Biochemist: The target is a DUF4440 domain-containing protein from Betaproteobacteria: MDPTLTQQLSQQEALLHRPEIRNQPGRVSQLLHPAFEETGRSGQRYTREQVLEALRNESDAAEIVADGYAATELAPGVALLTYRSTQRDAQGLRSKHTLRSSIWLLTDGHWQLRYHQGTPAQDIW

The starting binder is a nanobody: EVQLVESGGGLVQAGESLRLSCAASGSIDDIDAMGWYRQPPGKQREGVAAIDSGGVTEYAESVKGRFAISKANAKNTVYLQMNSLRPEDTAVYYCKVNVFIRNYWGQGTQVTVSS

A model of the two together, with the target as the first chain:
């Protein structure tokens, strides 16, 4: 675990959780690698453009609550970030306890999210 | 793309039970969570119960022990069993289905509990 890298990448990941960032496609696209893809909790795969479209159409955005961040640089400019999350919707219900993994790539001095995967957690908190 | 059909509401006496159902159809192979919400007269909509794809349930404190959420995956249907109903449970009850980032809401079904 690299504490400095963990702080930097968790802050960038957390930007993608904030409703005020998620509804700004220009800001989100700057954080996403051109080849970004995601596998959701259901096992469904989503392309970069599908994720951007879904965020543009998001209403009633839930508060994403995340902790337990740990980053490891697997190779120069290649980082694995792991953490856990849950969400609380606008009406107060908590749901979607999820273990999450992200691959961030350093491109021209900027980290971009290349891949994200969420897995339903077996143990909840 | 996703259609929700709610049923089971009505008028009942305090202490009685009702069972709500919500059937989802359309592009629904990737449902992450389903839930029940209610809007009491003159108040904001509030969460009642939710169940995720892994079967984990959450309840509002006001309904714990009285209400039970369940689902039938083969029918993409979520249920709310409401026992020991009280006048303060009177509300329009809404179904919500979450698919990835998107939320879909039903039109609501009225539940009225008289003393």
């Amino acid at each position: 675990m690299d504490p400095t890298l963990t702080q930097q990448l968790s802050q960038q990941e957390a930007l993608l959780h904030r409703p005020e960032i998620r509804n700004q496609p220009g800001r989100v696209s700057q954080l996403l690698h051109p080849a970004f893809e995601e596998t959701g909790r259901s096992g469904q795969r989503y392309t970069r453009e599908q994720v951007l479209e879904a965020l543009r159409n998001e209403s009633d955005a839930a508060e994403i609550v995340a902790d337990g961040y740990a980053a490891t640089e697997l190779a120069p400019g290649v980082a694995l970030l792991t953490y856990r999350s849950t969400q609380r919707d606008a009406q107060g219900l908590r749901s979607k306890h999820t273990l999450r993994s992200s691959i961030w790539l350093l491109t021209d001095g900027h980290w971009q999210l290349r891949y994200h995967q969420g897995t339903p957690a077996q143990d909840i908190w | 793309e996703v259609q929700l059909v709610e049923s089971g509401g009505g008028l009942v006496q305090a202490g009685e039970s009702l069972r709500l159902s919500c059937a989802a159809s359309g592009s629904i192979d990737d449902i992450d969570a389903m839930g029940w919400y209610r809007q009491p007269p003159g108040k904001q909509r509030e969460g009642v119960a939710a169940i995720d794809s892994g079967g984990v349930t959450e309840y509002a404190e006001s309904v714990k022990g009285r209400f039970a959420i369940s689902k039938a995956n083969a029918k993409n249907t979520v249920y709310l069993q409401m026992n020991s109903l009280r006048p303060e449970d009177t509300a329009v009850y809404y179904c919500k289905v979450n698919v990835f980032i998107r939320n879909y809401w039903g039109q609501g079904t009225q539940v009225t509990v008289s003393s």

Numbering runs sequentially along each chain. Where is the site?

Structural biologist: It spans the target's helical Val51, Ala54 and Leu55, strand residues including Glu38, Tyr46, Asp89 and Arg94, and loops carrying Arg41, Lys96 and Ile124. Every structure and binding outcome here is predicted, and none is measured. Each step mutates the best design so far, the template.

Biochemist: If the binder carried D32Y/D52Q/Y59F, would it bind more strongly?

Structural biologist: No, predicted binding weakens greatly, and the variant cannot be placed reliably. Asp32 in CDR1 and Asp52 in CDR2 both form salt bridges with target Arg41, which neutral replacements cannot do. Binder Tyr59 only grazes the target.

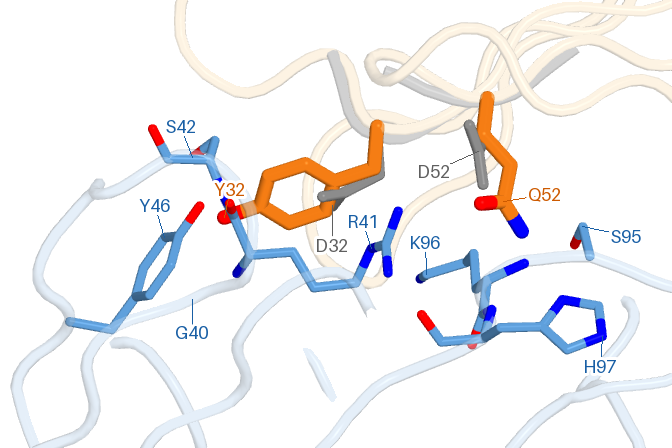
D32Y/D52Q near target Arg41 and Lys96, overlaid on the template's pose, with old side chains gray, new ones orange and target residues blue. In every panel, a dashed line is a polar contact in that particular model; the text counts only contacts that most of the models share.

Biochemist: True or false: D30L/Y59I/N103Y would outperform the template.

Structural biologist: False, it is predicted to fall far short, with its placement uncertain. Leucine cannot reproduce the hydrogen bond from CDR1's Asp30 to target Tyr46. The other two positions make little contact, though they may still contribute.

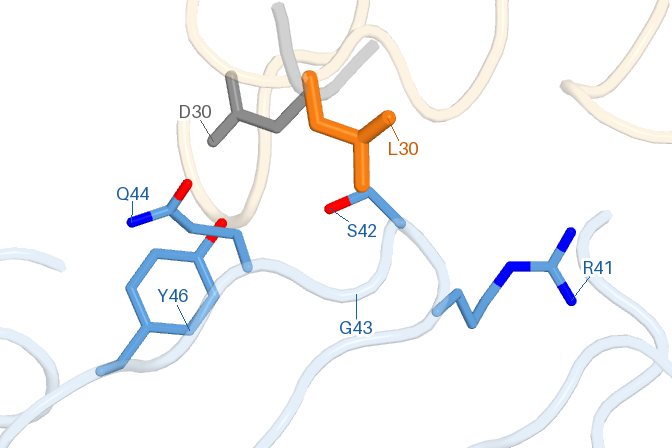
D30L near target Gln44 and Tyr46, overlaid on the template's pose.

Biochemist: Does D52G/R102W bring stronger binding?

Structural biologist: No, modelled binding drops sharply and no dependable pose emerges. Glycine removes the binder's Asp52 carboxylate from target Arg41, a plausible cause, while tryptophan adds bulk at CDR3's lightly engaged position 102.

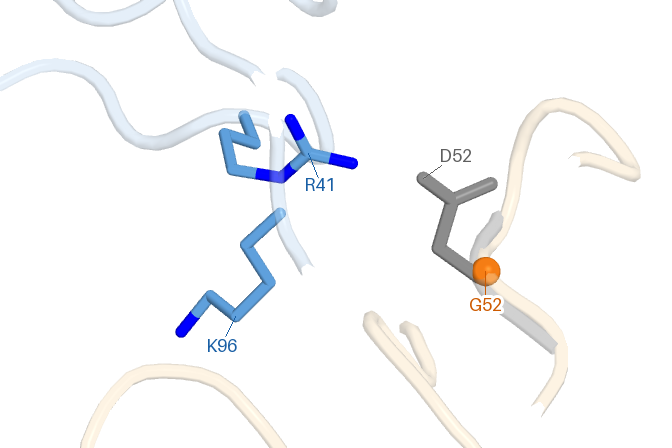
D52G near target Arg41 and Lys96, overlaid on the template's pose.

Biochemist: What consequence does V56Y/E58Q/N98Y have?

Structural biologist: Predicted binding becomes much weaker, with the docking unresolved. In the template's CDR2, Val56 rests against target Ile124 and Glu58 pairs with target Arg94, while CDR3's Asn98 hydrogen-bonds to target Lys96. Either the lost charge or the two large rings could be responsible.

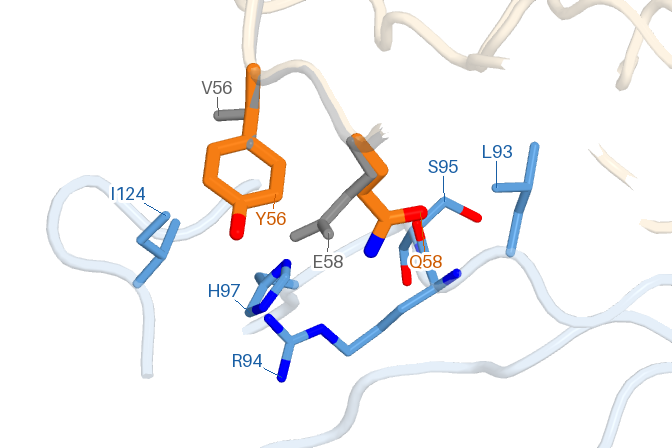
E58Q/V56Y near target Arg94 and Ile124, overlaid on the template's pose.

Biochemist: Is binding lower or higher after K96Y/F100L?

Structural biologist: Far lower in the prediction, which finds no trustworthy arrangement. In CDR3, the binder's Lys96 gives up the charge that pairs with target Asp89. Position 100 also loses a ring nestled against target Glu38, Tyr46, Val51 and Ala54.

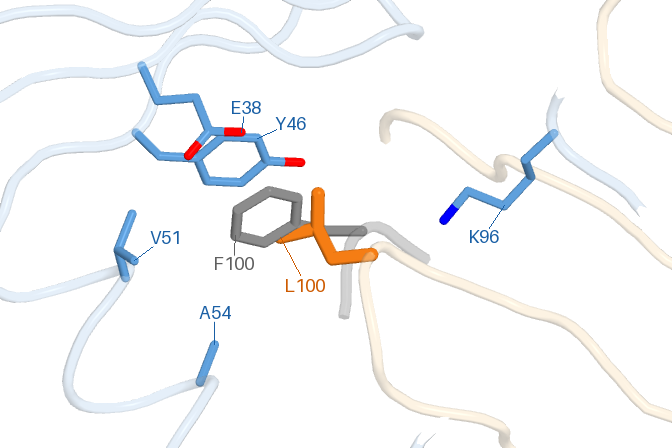
F100L near target Tyr46, Val51 and Ala54, overlaid on the template's pose.

Biochemist: Does E58Q/F100I leave binding intact?

Structural biologist: No, it severely impairs computed binding and leaves the pose in doubt. Glutamine cannot form binder Glu58's salt bridge with target Arg94, and branched isoleucine probably substitutes poorly for the broad, flat face of Phe100.

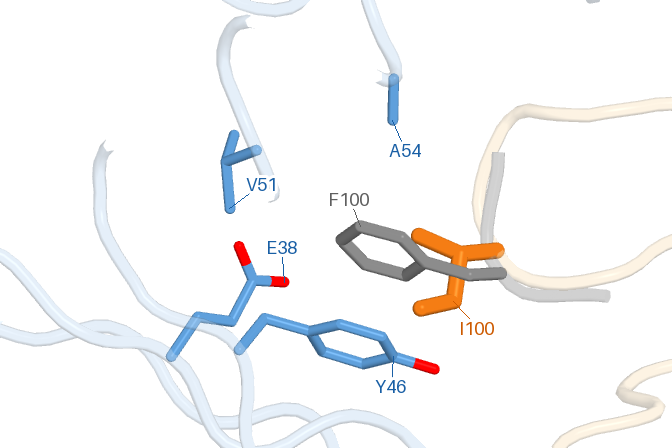
F100I near target Glu38, Tyr46 and Ala54, overlaid on the template's pose.

Biochemist: Would D30T/V56L/F100V strengthen binding?

Structural biologist: No, it is expected to weaken. Binder Thr30 contacts target Ser42 in place of Gln44 and Tyr46, and Val100 only brushes the target. Binder Asp32 also loses its bridge to target Arg41. Leu56 extends its packing to target Gln122 and Asp123, apparently without compensating.

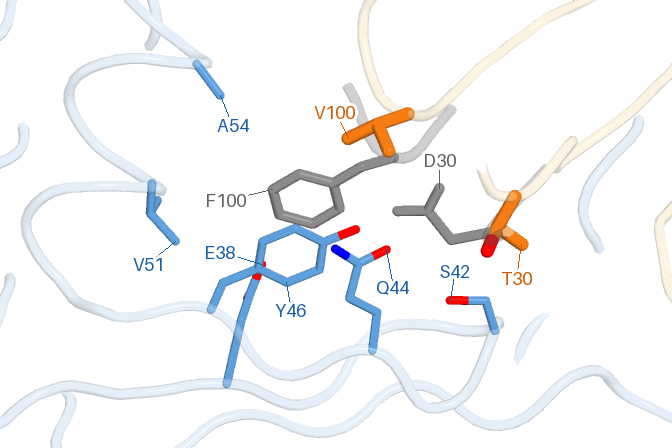
F100V/D30T near target Ser42, Gln44 and Tyr46.

Biochemist: True or false: I28V/F100Y/I101V would beat the template.

Structural biologist: True, it is predicted to bind better and becomes the template. Binder Tyr100 keeps a ring against target Tyr46 and Ala54 and adds a hydrogen bond to Glu38, the likeliest benefit, though these mutations are not separated. The shorter Val101 retains target Ala54 and Glu58 but loses Leu55. CDR1's position 28 has no lasting contact either way.

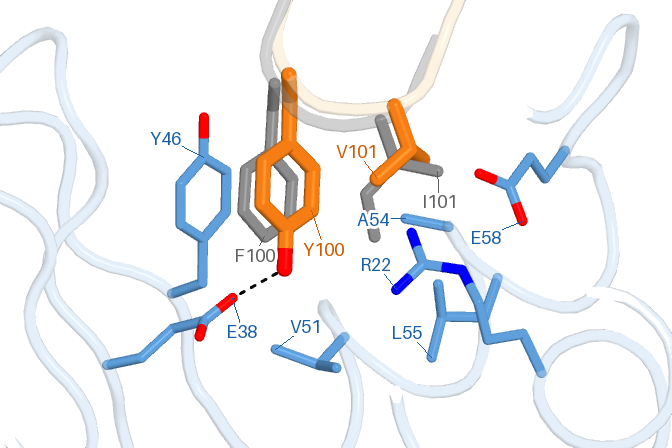
F100Y/I101V near target Glu38, Tyr46, Ala54 and Leu55.

Biochemist: Does D52Y/N98Y improve on that template?

Structural biologist: No, predicted binding falls steeply, without a credible pose. Bulky rings replace two small polar binder residues, Asp52 facing target Arg41 and Asn98 facing target Lys96. That basic patch may prefer compact partners.

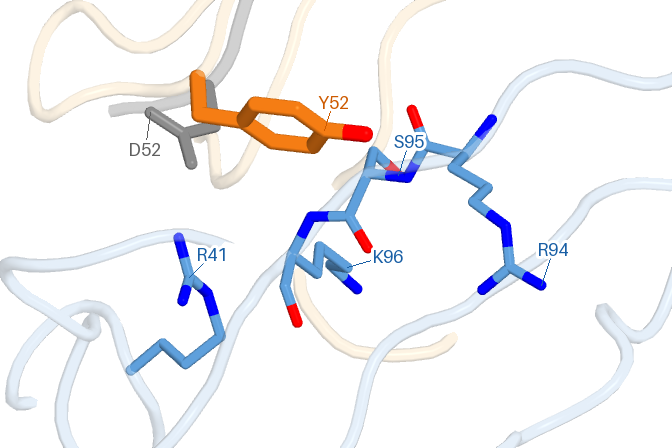
D52Y near target Arg41 and Lys96, overlaid on the template's pose.

Biochemist: What does D32H/E58D/Y100S do to binding?

Structural biologist: Modelled binding becomes far weaker, and the geometry is uncertain. Serine lacks the ring and reach that binder Tyr100 uses at target Tyr46 and Glu38. Histidine removes an acid beside target Lys96, and aspartate shortens the one against target Arg94.

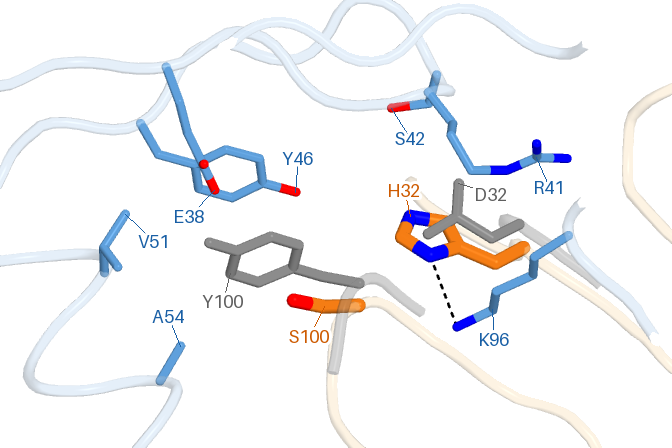
Y100S/D32H near target Glu38, Arg41, Tyr46 and Lys96.

Biochemist: Is binding lower or higher with D30M/E58Y/Y100R?

Structural biologist: Much lower, by prediction, with no settled placement. Arginine could in principle pair with target Glu38, but it sacrifices the binder's Tyr100 ring. Acids beside target Gln44 and Arg94 disappear too, so the cause is unclear.

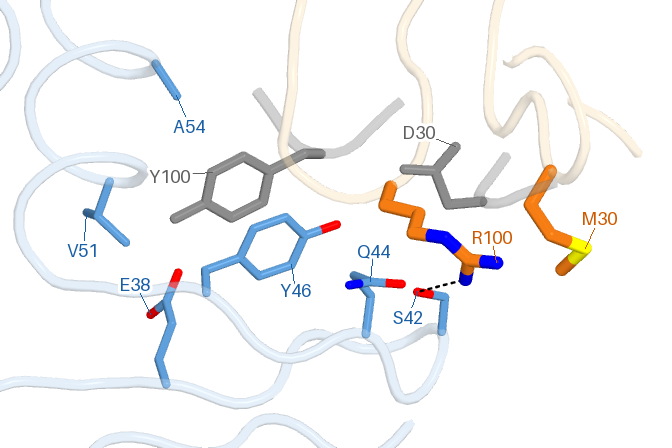
Y100R/D30M near target Glu38, Gln44 and Tyr46.

Biochemist: Does G54I/V99I preserve binding?

Structural biologist: Yes, and predicted binding improves, so both mutations enter the template. CDR2's Gly54 has no steady contact, whereas isoleucine packs against target Pro120 and Gln122, plausibly covering unused surface. Binder Glu58 also gains contact with target His97. CDR3's position 99 remains unengaged, although an indirect effect is possible.

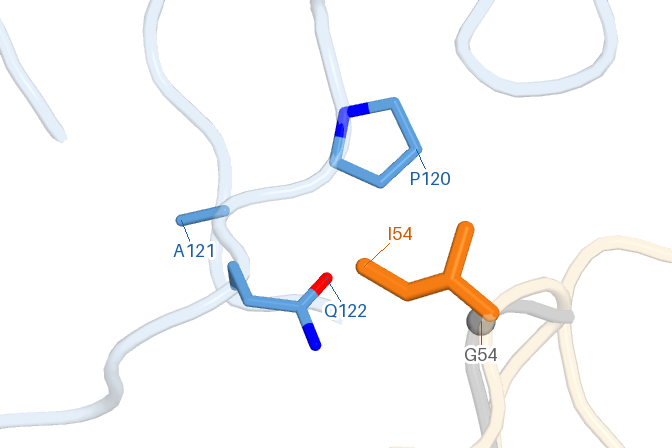
G54I near target Pro120, Ala121 and Gln122.

Biochemist: If the binder carried E58I/R102L/N103K, would binding strengthen?

Structural biologist: No, it is computed to weaken greatly, and the complex is poorly defined. Isoleucine replaces binder Glu58 against target Arg94 and His97, a polar setting that probably suits an acid better. The two CDR3 positions barely reach the target beforehand.

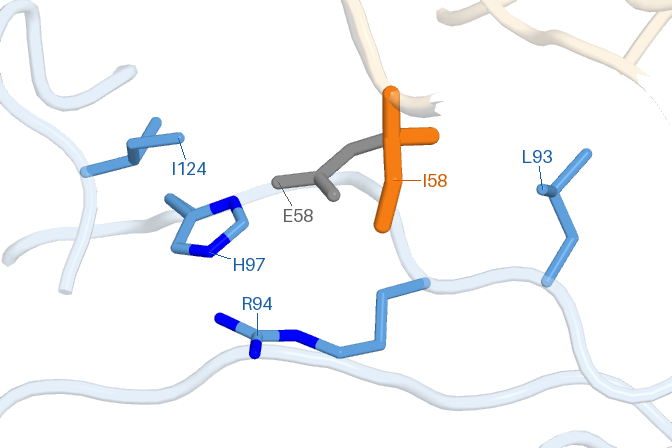
E58I near target Arg94 and His97, overlaid on the template's pose.

Biochemist: True or false: D30G/D32L/I54N would surpass the template.

Structural biologist: False, it is predicted to do far worse, with no reliable fit. CDR1 loses two acids, including Asp32 against target Lys96. Polar asparagine also seems a poorer partner than binder Ile54 for the ring of target Pro120.

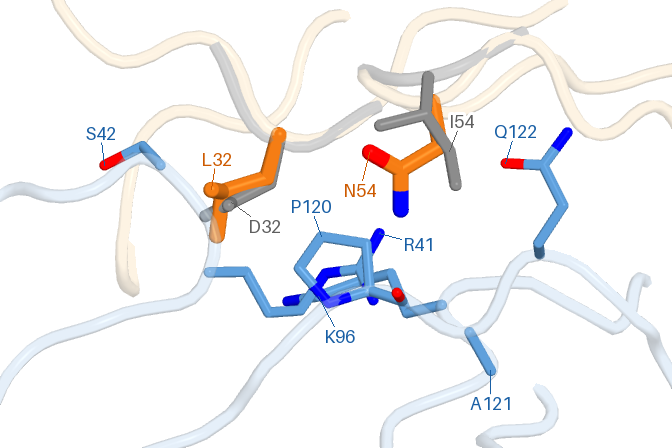
D32L/I54N near target Lys96, Pro120 and Gln122, overlaid on the template's pose.

Biochemist: Does N98Y/Y100I/V101R give stronger binding?

Structural biologist: No, modelled binding is much weaker. Binder Tyr98 touches target Lys96 without asparagine's hydrogen bond, and Ile100 keeps none of tyrosine's steady contacts. Arg101 pairs with target Glu38 but approaches the like-charged Arg22. Even new bridges from binder Asp32 to target Arg41 and Lys96 appear insufficient.

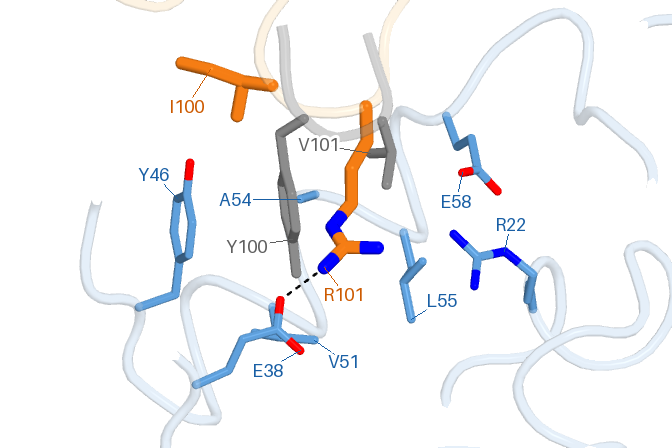
V101R/Y100I near target Arg22, Glu38 and Tyr46.

Biochemist: What follows from A50L/V56F/E58Q?

Structural biologist: Predicted binding becomes weaker. In CDR2, Leu50 adds target Ser95 to its Leu93 contact, and Phe56 adds target His97 to Ile124. Gln58 hydrogen-bonds to target Arg94's backbone but no longer packs against His97, and binder Ile54 loses target Gln122. Crowding or the missing charge might outweigh the gains.

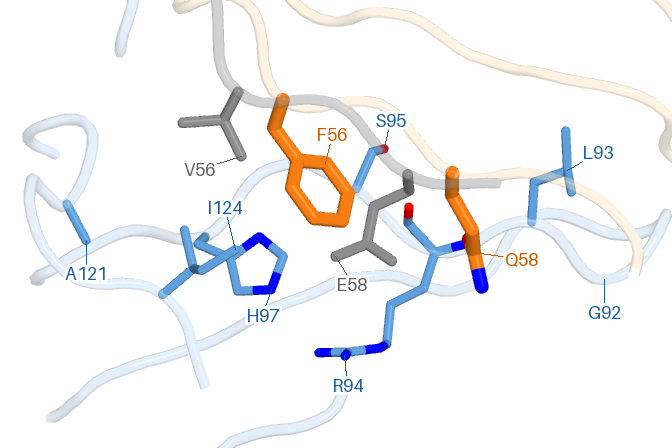
E58Q/V56F near target Arg94, His97 and Ile124.

Biochemist: Does I54L/Y100F/V101N leave binding lower or higher?

Structural biologist: Far lower, the prediction says. Binder Leu54 keeps target Pro120 but loses Gln122, Phe100 loses the hydrogen bonds to target Glu38 and Lys96, and binder Val56 leaves target Ile124. Asn101 gains a hydrogen bond to target Ala54's backbone, and binder Glu58 bridges to target Arg94. The losses may add up, but the contacts don't fully explain so large a drop.

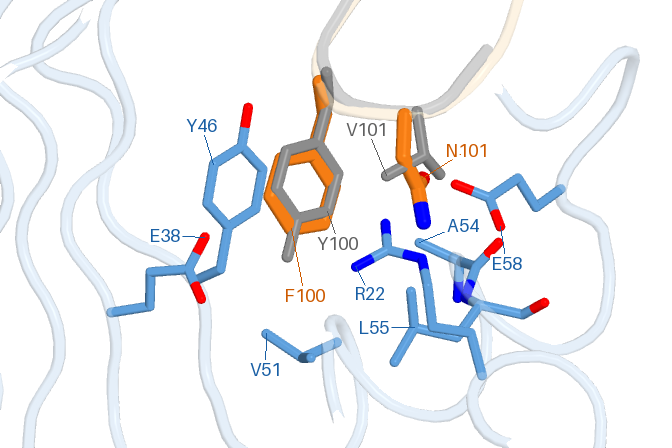
V101N/Y100F near target Glu38, Tyr46 and Ala54.

Biochemist: Does D30N/A33V/R102F leave binding intact?

Structural biologist: Yes, it improves predicted binding and is carried forward. Binder Asn30 hydrogen-bonds to target Gln44, which this template's aspartate only skims. CDR1's Val33 adds target Ser95 to its Lys96 contact, and Phe102 lies against target Ala54 and Asn57, where arginine makes little contact. Binder Asp32 regains its bridge to target Arg41. Any of these could contribute.

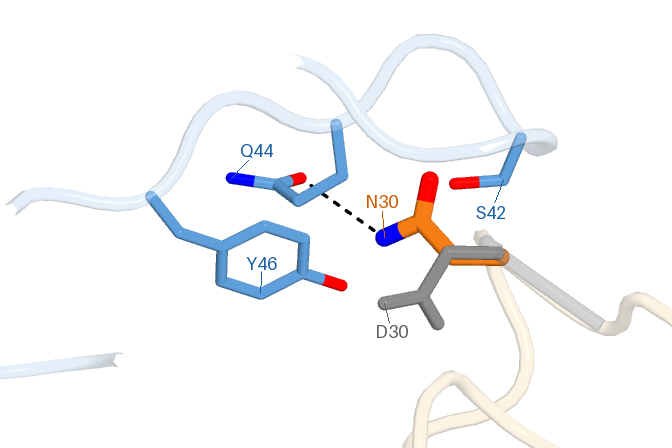
D30N near target Ser42, Gln44 and Tyr46.

Biochemist: Which design is best overall?

Structural biologist: That one, which carries I28V/D30N/A33V/G54I/V99I/F100Y/I101V/R102F. It has a confidently modelled interface and is predicted to bind far better than the start.

Its sequence is: EVQLVESGGGLVQAGESLRLSCAASGSVDNIDVMGWYRQPPGKQREGVAAIDSIGVTEYAESVKGRFAISKANAKNTVYLQMNSLRPEDTAVYYCKVNIYVFNYWGQGTQVTVSS

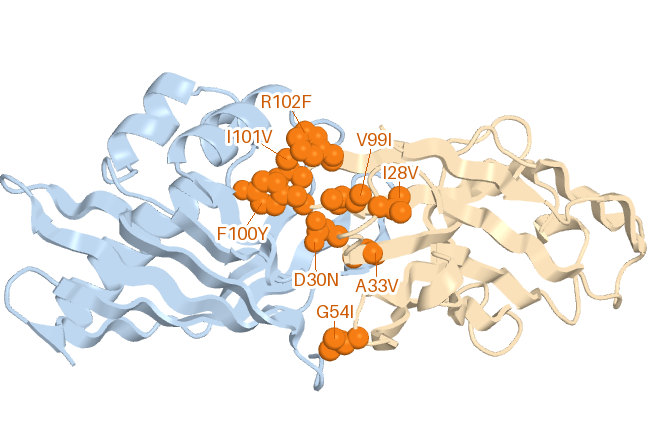
The whole final complex, with the target pale blue, the binder pale orange and side chains that differ from the start as orange spheres.

Biochemist: So what does this target want from a binder?

Structural biologist: The predictions favor an aromatic ring at binder position 100, preferably tyrosine, to cover target Tyr46 and Ala54 and hydrogen-bond to Glu38. They favor acids at 32 and 52 facing target Arg41, glutamate at 58 beside target Arg94, and lysine at 96 opposite target Asp89. Asparagines at 30 and 98 supply hydrogen bonds to target Gln44 and Lys96.

Around these, they favor nonpolar packing from binder Val33, Ile54, Val56, Val101 and Phe102. Framework residues Tyr37, Arg45, Gly47 and Trp105 hold the target's segment from Asp89 to Leu93, though no step varies them.

They disfavor removing the acids at 32, 52 or 58, losing the ring at 100, or adding rings at 56 or 98. Because mutations always come in groups, each preference is an inference, and extra contacts alone do not guarantee better predicted binding.